The surface of mdt-20, Mediator subunit 20 from Caenorhabditis briggsae, poses a familiar chemical problem. Charged, polar and nonpolar side chains lie close together on its helices, strands and loops, and a binder must repay the cost of stripping water from every polar group it covers. Here the binder is an antibody Fv, altered step by step with swaps chosen by a script. All structures and binding outcomes are computer predictions, not measurements.

The target sequence is: MGVSWVFEAEQTAKSVERILEGIGAELMGQFQVDVIPYNPATPSTDYATNIVMHHSKCPQSTFSICPKTDFRVSPKAVCDRGFDLILGKLAGGLVIDNAGKIEINGNEYNIHSDWTVRVGTATQGTTVKGVVVEVEYDPTVIIVQCREMMAEFIKQVFNKYHETQPEIFKITEKPERYSTLDTMWQYLQIAAKLRKKT

The starting Fv is: VH: EVQLVQSGAEVKKPGATVKISCKVSGYTFTDYYMNWVQQAPGKGLEWMGWVDPEDGETDVAEKFQGRVTITADTSTDTAYMELSSLRSEDTAVYYCATDLYYWGSYFDYWGQGTTVTVSS VL: DIQMTQSPSSLSASVGDRVTITCKASQSISSYVDWYQQKPGKAPKLLIYAASSLQSGVPSRFSGSGSGTDFTFTISSLQPEDIATYYCQQDYSTPYTFGGGTKVEIK

Co-folded model of the target and the binder:
């Protein structure tokens, strides 16, 4: 619902959770994000990899992005939850890449009702690739109203990560409504990076 | 057009350090990882590591850990690979390479290569 | 580390021949295999990515196939300009690793 700032943490998920518990965060439950590449079925210069994503807090939505160098020029869509089934039945287009899939599983915390923090471990198959943290400020969908406050929150809680803002926060041309698709772009960028790590 | 232009050939003595540059043009330098690949004479290709120009994070193959430093300078759109404590077996051509593909690391753009000769 | 075993190490063929090069991965890597051509004194050139996808501008006589552990690169009709060394590469996980190469020559 609100604006999210997603980053990779250097600490273990348990270490991050101890920090949150130490400042009085309440455990609210589990969350999951998956990032699933679909590749062209045949050799072609006309098709690109489509990244299909889900976030457990949006159970009715499937997110699809064909990533380019820049968020603005990347084709993207929000579809209903049946989209994956349709993709699996479209002959000649795209083939799921289960081996390239990144899954992020973890716990969701609330701090002073306005802040939701999700801490997850990212895996590719059985291999742990890293720890991902999503900090969400619920009361607004306008980035310029909260991005400095979010940086200060991250600095005060973690004493780190606040100096590297998400790409989406650096877009200055308009104060448009932030959407869950903007959050999913951040997860996509982090998953792509984690995939390339040893 | 995408171009990766590397610094010129180097001749070094054992124990010395070499620093090779790779200047990019034709794409946004901070959007993609820069990789380094070693090719010894008459041998195949060996991946050395990458740097993320956005934040300076690196990953280095175990064989090269402790001797290789891979960096990026976003003010000049230039990546660097520094190899220290040079040995005769480090005589090779060194390439910078990148992929403009978000999900994999197939290298669709390569520098012209830099020959490093280590001899006493 | 994932080893890529490429064979043969060299071959000679006539113009017009079908040439086949194989790579075997030490573990399953889905379709995360790429194929490069390297001519003497030049940087490698990407020909095939994702096991079977043809890079833009690459002639259709080049093809790739395979999934899992066994991968094949084919030149359907060898041309004189195809004299080169060919490499497979896995990009499934770091360290990214290359096959030992196959030197292709004209008889």
């Amino acid at each position: 619902m609100g604006v999210s700032w997603v980053f990779e943490a250097e600490q273990t998920a348990k270490s991050v959770e101890r920090i949150l518990e130490g400042i009085g965060a309440e455990l609210m439950g589990q969350f999951q994000v998956d990032v699933i590449p679909y590749n062209p079925a045949t050799p072609s210069t006309d098709y690109a990899t489509n990244i299909v994503m889900h976030h457990s807090k949006c159970p009715q939505s499937t997110f699809s992005i064909c990533p380019k160098t820049d968020f603005r020029v990347s084709p993207k869509a929000v579809c209903d939850r049946g989209f994956d089934l349709i993709l699996g039945k479209l002959a000649g287009g795209l083939v799921i890449d289960n081996a390239g899939k990144i899954e992020i599983n973890g716990n969701e915390y609330n701090i002073h009702s306005d802040w939701t923090v999700r801490v997850g471990t990212a895996t590719q198959g059985t291999t742990v690739k890293g720890v991902v943290v999503e900090v969400e400020y619920d009361p607004t969908v306008i980035i310029v109203q909260c991005r400095e406050m979010m940086a200060e929150f991250i600095k005060q809680v973690f004493n780190k990560y606040h100096e590297t803002q998400p790409e989406i926060f650096k877009i200055t041309e308009k104060p448009e409504r932030y959407s869950t698709l903007d959050t999913m772009w951040q997860y996509l960028q982090i998953a792509a990076k984690l995939r390339k790590k040893t | 057009e995408v171009q990766l232009v590397q610094s010129g050939a180097e001749v070094k003595k054992p124990g010395a350090t070499v620093k090779i540059s790779c200047k990019v043009s034709g794409y946004t330098f901070t959007d993609y990882y820069m990789n380094w690949v070693q090719q010894a004479p008459g041998k195949g290709l060996e991946w050395m590591g990458w740097v993320d120009p956005e934040d300076g994070e690196t990953d280095v193959a175990e064989k090269f850990q402790g001797r290789v430093t891979i960096t990026a300078d976003t003010s000049t759109d230039t990546a660097y690979m520094e190899l220290s404590s040079l040995r005769s077996e480090d005589t090779a051509v060194y390439y910078c390479a990148t992929d403009l593909y978000y999900w994999g690391s197939y290298f669709d753009y390569w520098g012209q290569g830099t020959t490093v000769t280590v001899s006493s | 580390d994932i080893q890529m075993t490429q064979s043969p190490s060299s071959l000679s063929a006539s113009v017009g021949d079908r040439v086949t090069i194989t790579c075997k991965a030490s573990q399953s890597i889905s379709s995360y295999v790429d194929w490069y051509q390297q001519k003497p004194g030049k940087a490698p050139k990407l020909l095939i990515y994702a096991a079977s996808s043809l890079q833009s501008g690459v002639p259709s006589r080049f093809s790739g196939s395979g999934s899992g552990t066994d991968f094949t690169f084919t030149i359907s009709s060898l041309q004189p300009e195809d004299i080169a060394t060919y490499y497979c590469q896995q990009d499934y996980s770091t360290p990214y690793t290359f096959g030992g190469g196959t030197k292709v020559e004209i008889k």

Binder residues carry the prefix H: for the heavy chain or L: for the light chain, and target residues have no prefix. Numbering runs sequentially along each chain and follows no antibody scheme. Each step is made on the parent sequence, meaning the best design so far. At first this is the starting Fv, which cannot be placed on the target with any confidence.

The first step is L:S93->D, in CDR-L3. Predicted affinity stays as poor as before. The swap replaces a small hydroxyl group with a negative charge, but neither version settles into a credible pose, so there are no contacts to compare. The parent sequence is kept.

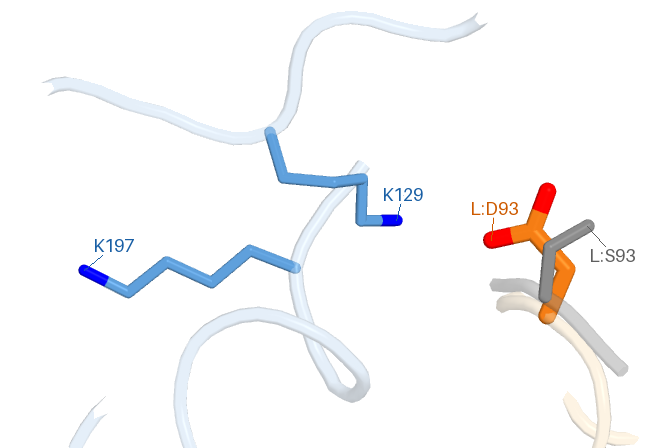
L:S93->D is shown with target K129 and K197, with the old side chain in gray, the new one in orange and target residues in blue. In every panel, a dashed line is a polar contact in that particular model; only those that persist from model to model count as bonds in the text.

The next step pairs H:S105->D in CDR-H3 with L:D91->S in CDR-L3. Set against the parent sequence, its modelled binding is about equivalent. In effect a carboxylate moves from one loop to the other, leaving the net charge unchanged and the placement of the Fv still uncertain. Neither swap is retained.

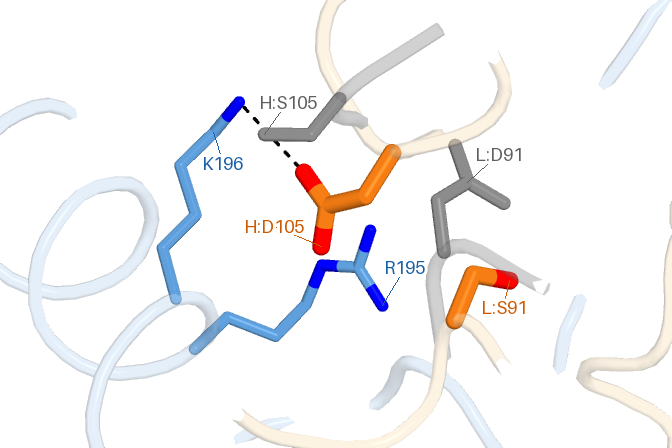
H:S105->D and L:D91->S are shown with target R195 and K196.

L:D91->S is then combined with H:N35->H in CDR-H1. The expectation is that binding remains equally poor. Exchanging an amide for an imidazole while removing the light-chain charge still yields no dependable pose, and the starting Fv remains the parent sequence.

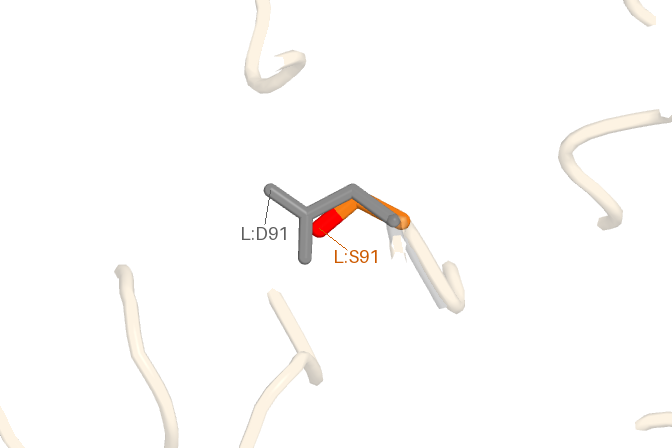
L:D91->S is shown with the old binder laid onto the new pose and no target residue near enough to draw.

The following step makes H:E54->R in CDR-H2 and H:Y101->P in CDR-H3. Predicted affinity goes up. A pose now emerges in which H:R54 rests against T164, while H:P101 has no lasting contact with the target. Proline removes a bulky ring and restricts the backbone, so it may act through the shape of the loop, although its effect cannot be separated from that of the arginine. Both swaps enter the parent sequence.

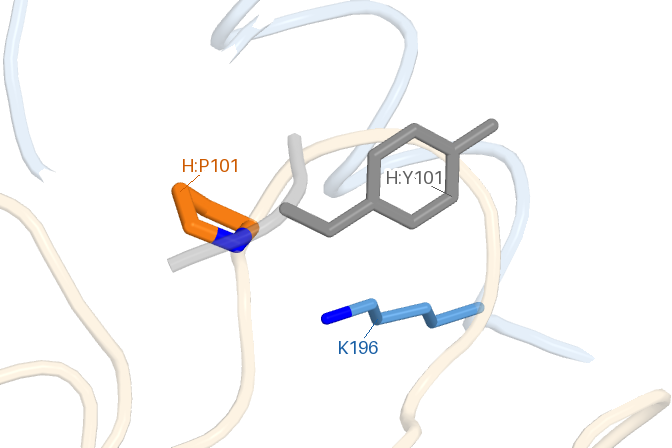
H:Y101->P is shown with target K196, the old binder laid onto the new pose.

Next come H:R54->E, H:P101->D and L:D91->S together. Compared with the parent sequence, computed binding is slightly better. The restored H:E54 trades the packing against T164 for a salt bridge to K193, and H:D101 grazes T49 and K196, where proline had no steady partner. H:D31 stops packing against E167, while H:G104 gains a backbone hydrogen bond to K196.

In the light chain, the backbone hydrogen bond from position 91 to R195 fades to a light touch, but L:S30 now hydrogen bonds to D97 and L:Y32 lies against G100. Acidic side chains plausibly suit the lysines here, though the small gain belongs to the three swaps jointly. All are carried forward.

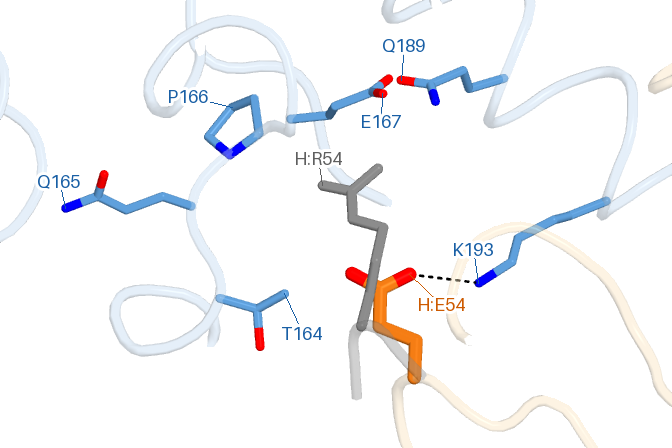
H:R54->E is shown with target T164, Q165, P166, E167, Q189 and K193.

A step within CDR-H3 combines H:D99->E, H:D101->Y and H:Y102->F. The prediction is that binding weakens. The longer H:E99 preserves the salt bridge to K196, whereas H:Y101 loses even the faint contacts of the aspartate. H:Y102 had packed against W185 and made hydrogen bonds to Q189, to the backbone of T69 and, through its own backbone, to K196. Phenylalanine, which lacks the hydroxyl, instead lies against P67, L188, Q189 and A192.

H:W103 also gains packing against L188, and H:G104 loses its bond to K196. The added nonpolar contact may fail to repay the lost hydrogen bonds, but the tyrosine at 101 could equally be responsible. The parent sequence stands.

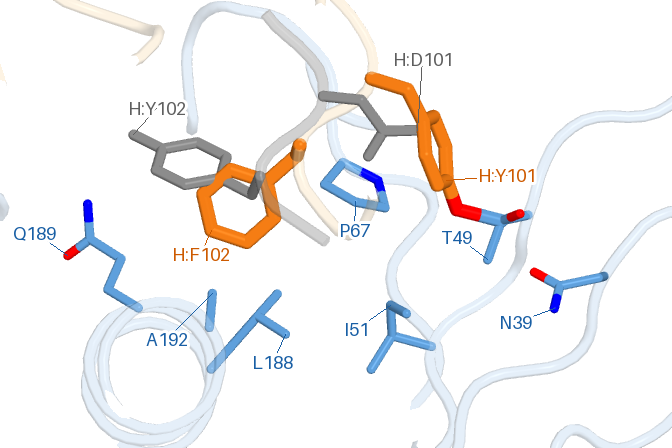
H:Y102->F and H:D101->Y are shown with target N39, T49, I51, P67, L188, Q189 and A192.

H:D101->Y is next paired with L:S93->D. Predicted affinity probably goes down. The tyrosine brushes P67 and K196 where the aspartate brushed T49 and K196, and L:D93 just reaches K197, whereas serine had no steady contact. Such marginal changes do little to explain the result, and the pair is set aside.

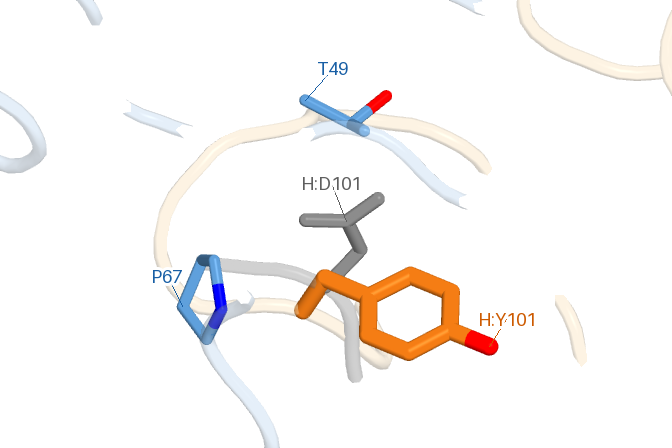
H:D101->Y is shown with target T49 and P67.

Another step joins H:D101->Y to L:T94->E in CDR-L3. Measured against the parent sequence in the model, binding is worse. L:T94 had held T198 through both backbone and side-chain hydrogen bonds, and the variant has no reliable pose at all. A long, charged glutamate may be a poor substitute for that compact threonine, but the accompanying tyrosine prevents a clean assignment. Neither swap is kept.

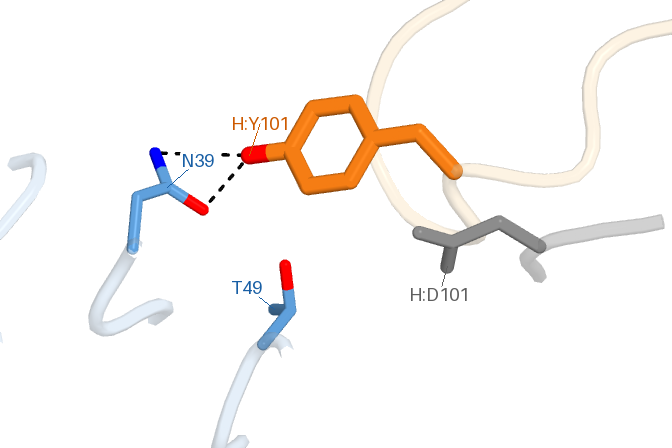
H:D101->Y is shown with target N39 and T49.

The heavy chain then receives H:E54->R, H:S105->D and H:Y106->W. The expectation is that binding is roughly unchanged. Position 54 gives up its salt bridge to K193 and only skims T69 and E167, but H:E57 takes over the pairing with that lysine. Position 105 exchanges a hydrogen bond to R195 for packing and a salt bridge with K196, and H:W106 grazes T49, where tyrosine had no steady contact.

Elsewhere H:Y102 gains packing against L188 and A192, H:D31 is relieved of the nearby like charge of E167, and H:G104 loses its bond to K196. Gains and losses appear to cancel, and the parent sequence is unchanged.

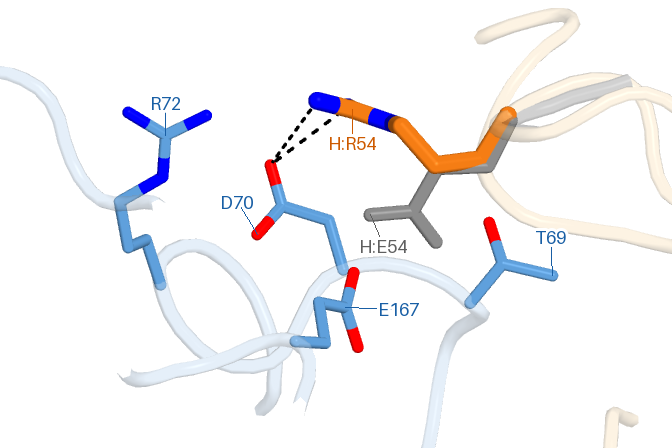
H:E54->R is shown with target T69, D70, R72 and E167, the old binder laid onto the new pose.

H:S105->D is now tried with H:D99->G, at the base of CDR-H3. Predicted affinity goes up. Glycine surrenders the salt bridge from position 99 to K196 and makes no steady contact, while H:D105 packs against that same lysine in place of the serine's hydrogen bond to R195. New salt bridges join H:D31 to R72 and H:E54 to K170. Against these, H:D31 approaches the like charge of D70, and the contacts of H:Y32 with T69, H:G104 with K196 and L:Y32 with G100 disappear.

One reading is that glycine lets the loop settle differently and avoids crowding it with acids at 99, 101 and 105. Neither swap is tested alone, so this remains an inference. Both join the parent sequence.

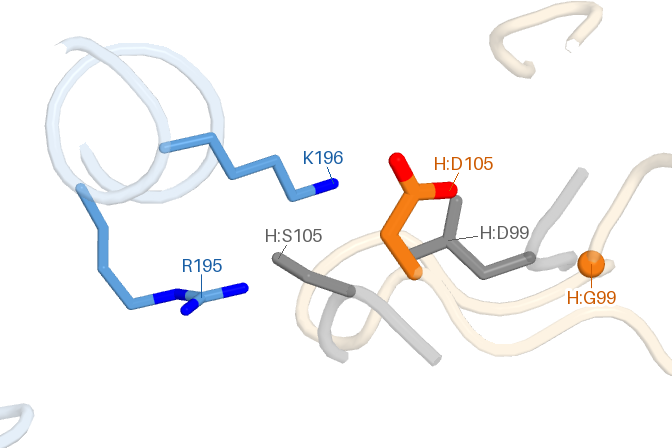
H:S105->D and H:D99->G are shown with target R195 and K196.

The single swap H:L100->R follows, also in CDR-H3. Set against the parent sequence, its computed binding is worse. Leucine and arginine both make only glancing contact with P67, K68 and T69, but the neighboring H:D101 loses its packing against P67. A new salt bridge from H:E57 to K193 does not compensate. A positive charge close to K68 may unsettle this part of the loop, and leucine stays.

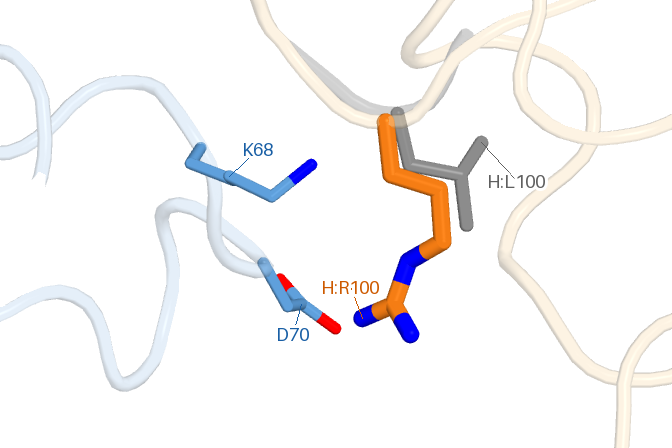
H:L100->R is shown with target K68 and D70.

The next step combines H:D101->P, H:Y106->W and L:S93->D. The prediction is that binding weakens greatly. In the parent sequence, H:D101 lies against P67 and K68, H:Y106 hydrogen bonds to K68, and L:S93 lightly touches K196 and T198. The variant can no longer be placed with confidence. Altering two partners of K68 at once is a plausible cause, though proline at 101 was compatible with a pose in an earlier background. All three swaps are discarded.

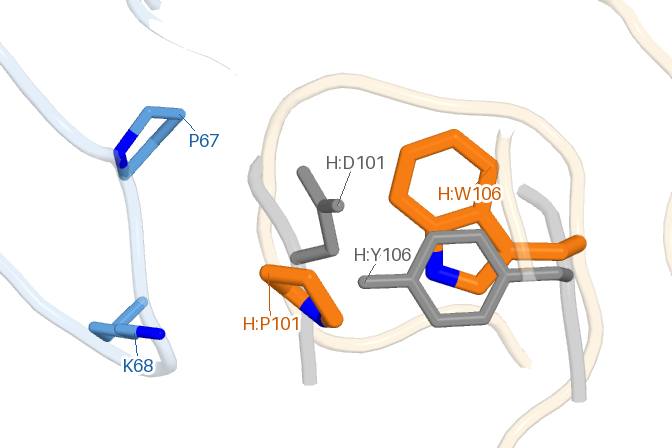
H:D101->P and H:Y106->W are shown with target P67 and K68.

H:D101->Y is then made on its own. Predicted affinity falls sharply. Where the aspartate fitted against P67 and K68, the tyrosine leaves the Fv without a credible pose, and here the effect belongs to one swap. The ring may be too bulky for this loop arrangement, and it also removes a negative charge beside a lysine. This agrees with the failure of every earlier variant bearing H:Y101 to improve on its parent sequence. Aspartate is retained.

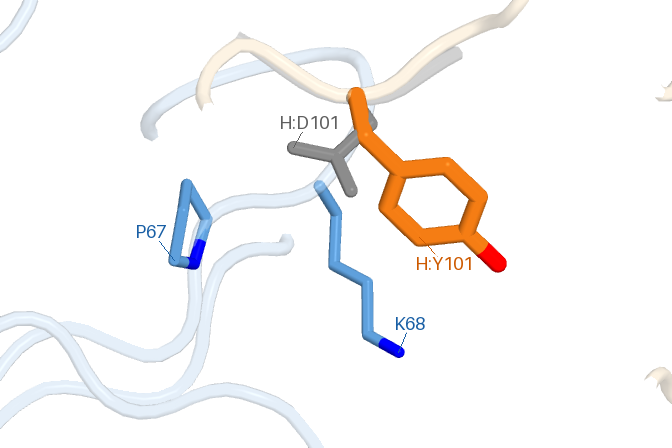
H:D101->Y is shown with target P67 and K68.

A further step makes H:E54->N and H:G99->D. Compared with the parent sequence, modelled binding is worse. The pose shifts, and position 54 loses its salt bridge to K170. The neutral asparagine packs against T69 and hydrogen bonds to its backbone, and also bonds to E167, formerly an awkward like-charged neighbor. The restored H:D99, like the glycine, finds no steady partner.

H:D31 leaves R72 and the acids D70 and E167 to pack and pair with K68, and H:T30 gains a backbone hydrogen bond to T69. These new bonds seem not to make up for the earlier arrangement, although either swap could drive the shift. Neither is adopted.

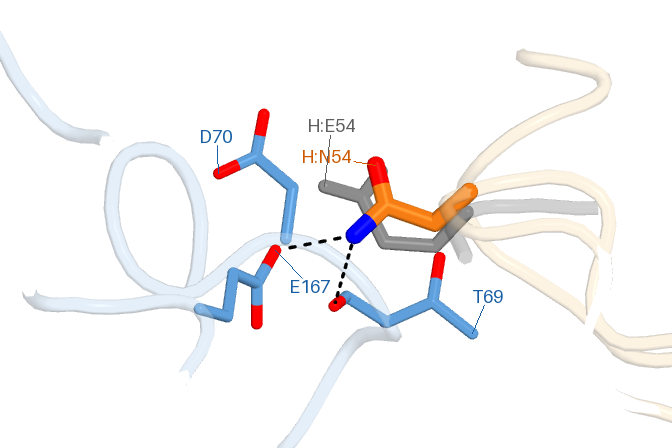
H:E54->N is shown with target T69, D70 and E167, the old binder laid onto the new pose.

The best design overall therefore carries H:D99->G, H:Y101->D, H:S105->D and L:D91->S. It is predicted to bind far better than the starting Fv, and its interface is modelled with moderate confidence.

Its sequence is: VH: EVQLVQSGAEVKKPGATVKISCKVSGYTFTDYYMNWVQQAPGKGLEWMGWVDPEDGETDVAEKFQGRVTITADTSTDTAYMELSSLRSEDTAVYYCATGLDYWGDYFDYWGQGTTVTVSS VL: DIQMTQSPSSLSASVGDRVTITCKASQSISSYVDWYQQKPGKAPKLLIYAASSLQSGVPSRFSGSGSGTDFTFTISSLQPEDIATYYCQQSYSTPYTFGGGTKVEIK

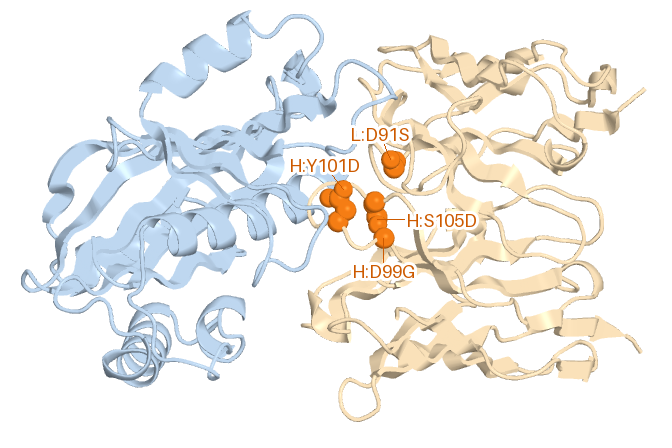
The final complex is shown with the target in pale blue, the binder in pale orange and the side chains that differ from the start as orange spheres.

Against this target, the predictions favor an aromatic center surrounded by acidic and polar side chains. H:W103 lies among V35, P37, I51, P67, L188, A191, A192 and R195, while H:Y102 packs against P67, F71 and W185 and shares a backbone hydrogen bond with P67. Around them, carboxylates meet the target's basic residues: H:D31 pairs with R72, H:D52 with K193, H:E54 with K170, H:E57 with K197 and H:D108 with K68. Further hydrogen bonds run from H:Y106 to K68, from L:S30 and L:Y32 to D97, and from the backbones of L:Y92 and L:T94 to R195 and K196. Many of these positions are never varied, so their roles rest on the modelled structure alone.

The clearest predicted preferences lie in CDR-H3 beside P67 and K68, where single swaps favor a small acid over tyrosine at H:101 and uncharged leucine over arginine at H:100. Glycine at H:99 and aspartate at H:105 are favored as a pair. The case against H:Y102->F, H:E54->N and L:T94->E is weaker, since each appears only with other swaps. Extra negative charge is not enough in itself, as no variant with L:D93 improves. The predictions favor acids placed where the target's lysines and arginines can reach them, with neither a bulky ring at H:101 nor a positive charge at H:100 to disturb the loop that presents the aromatic pair.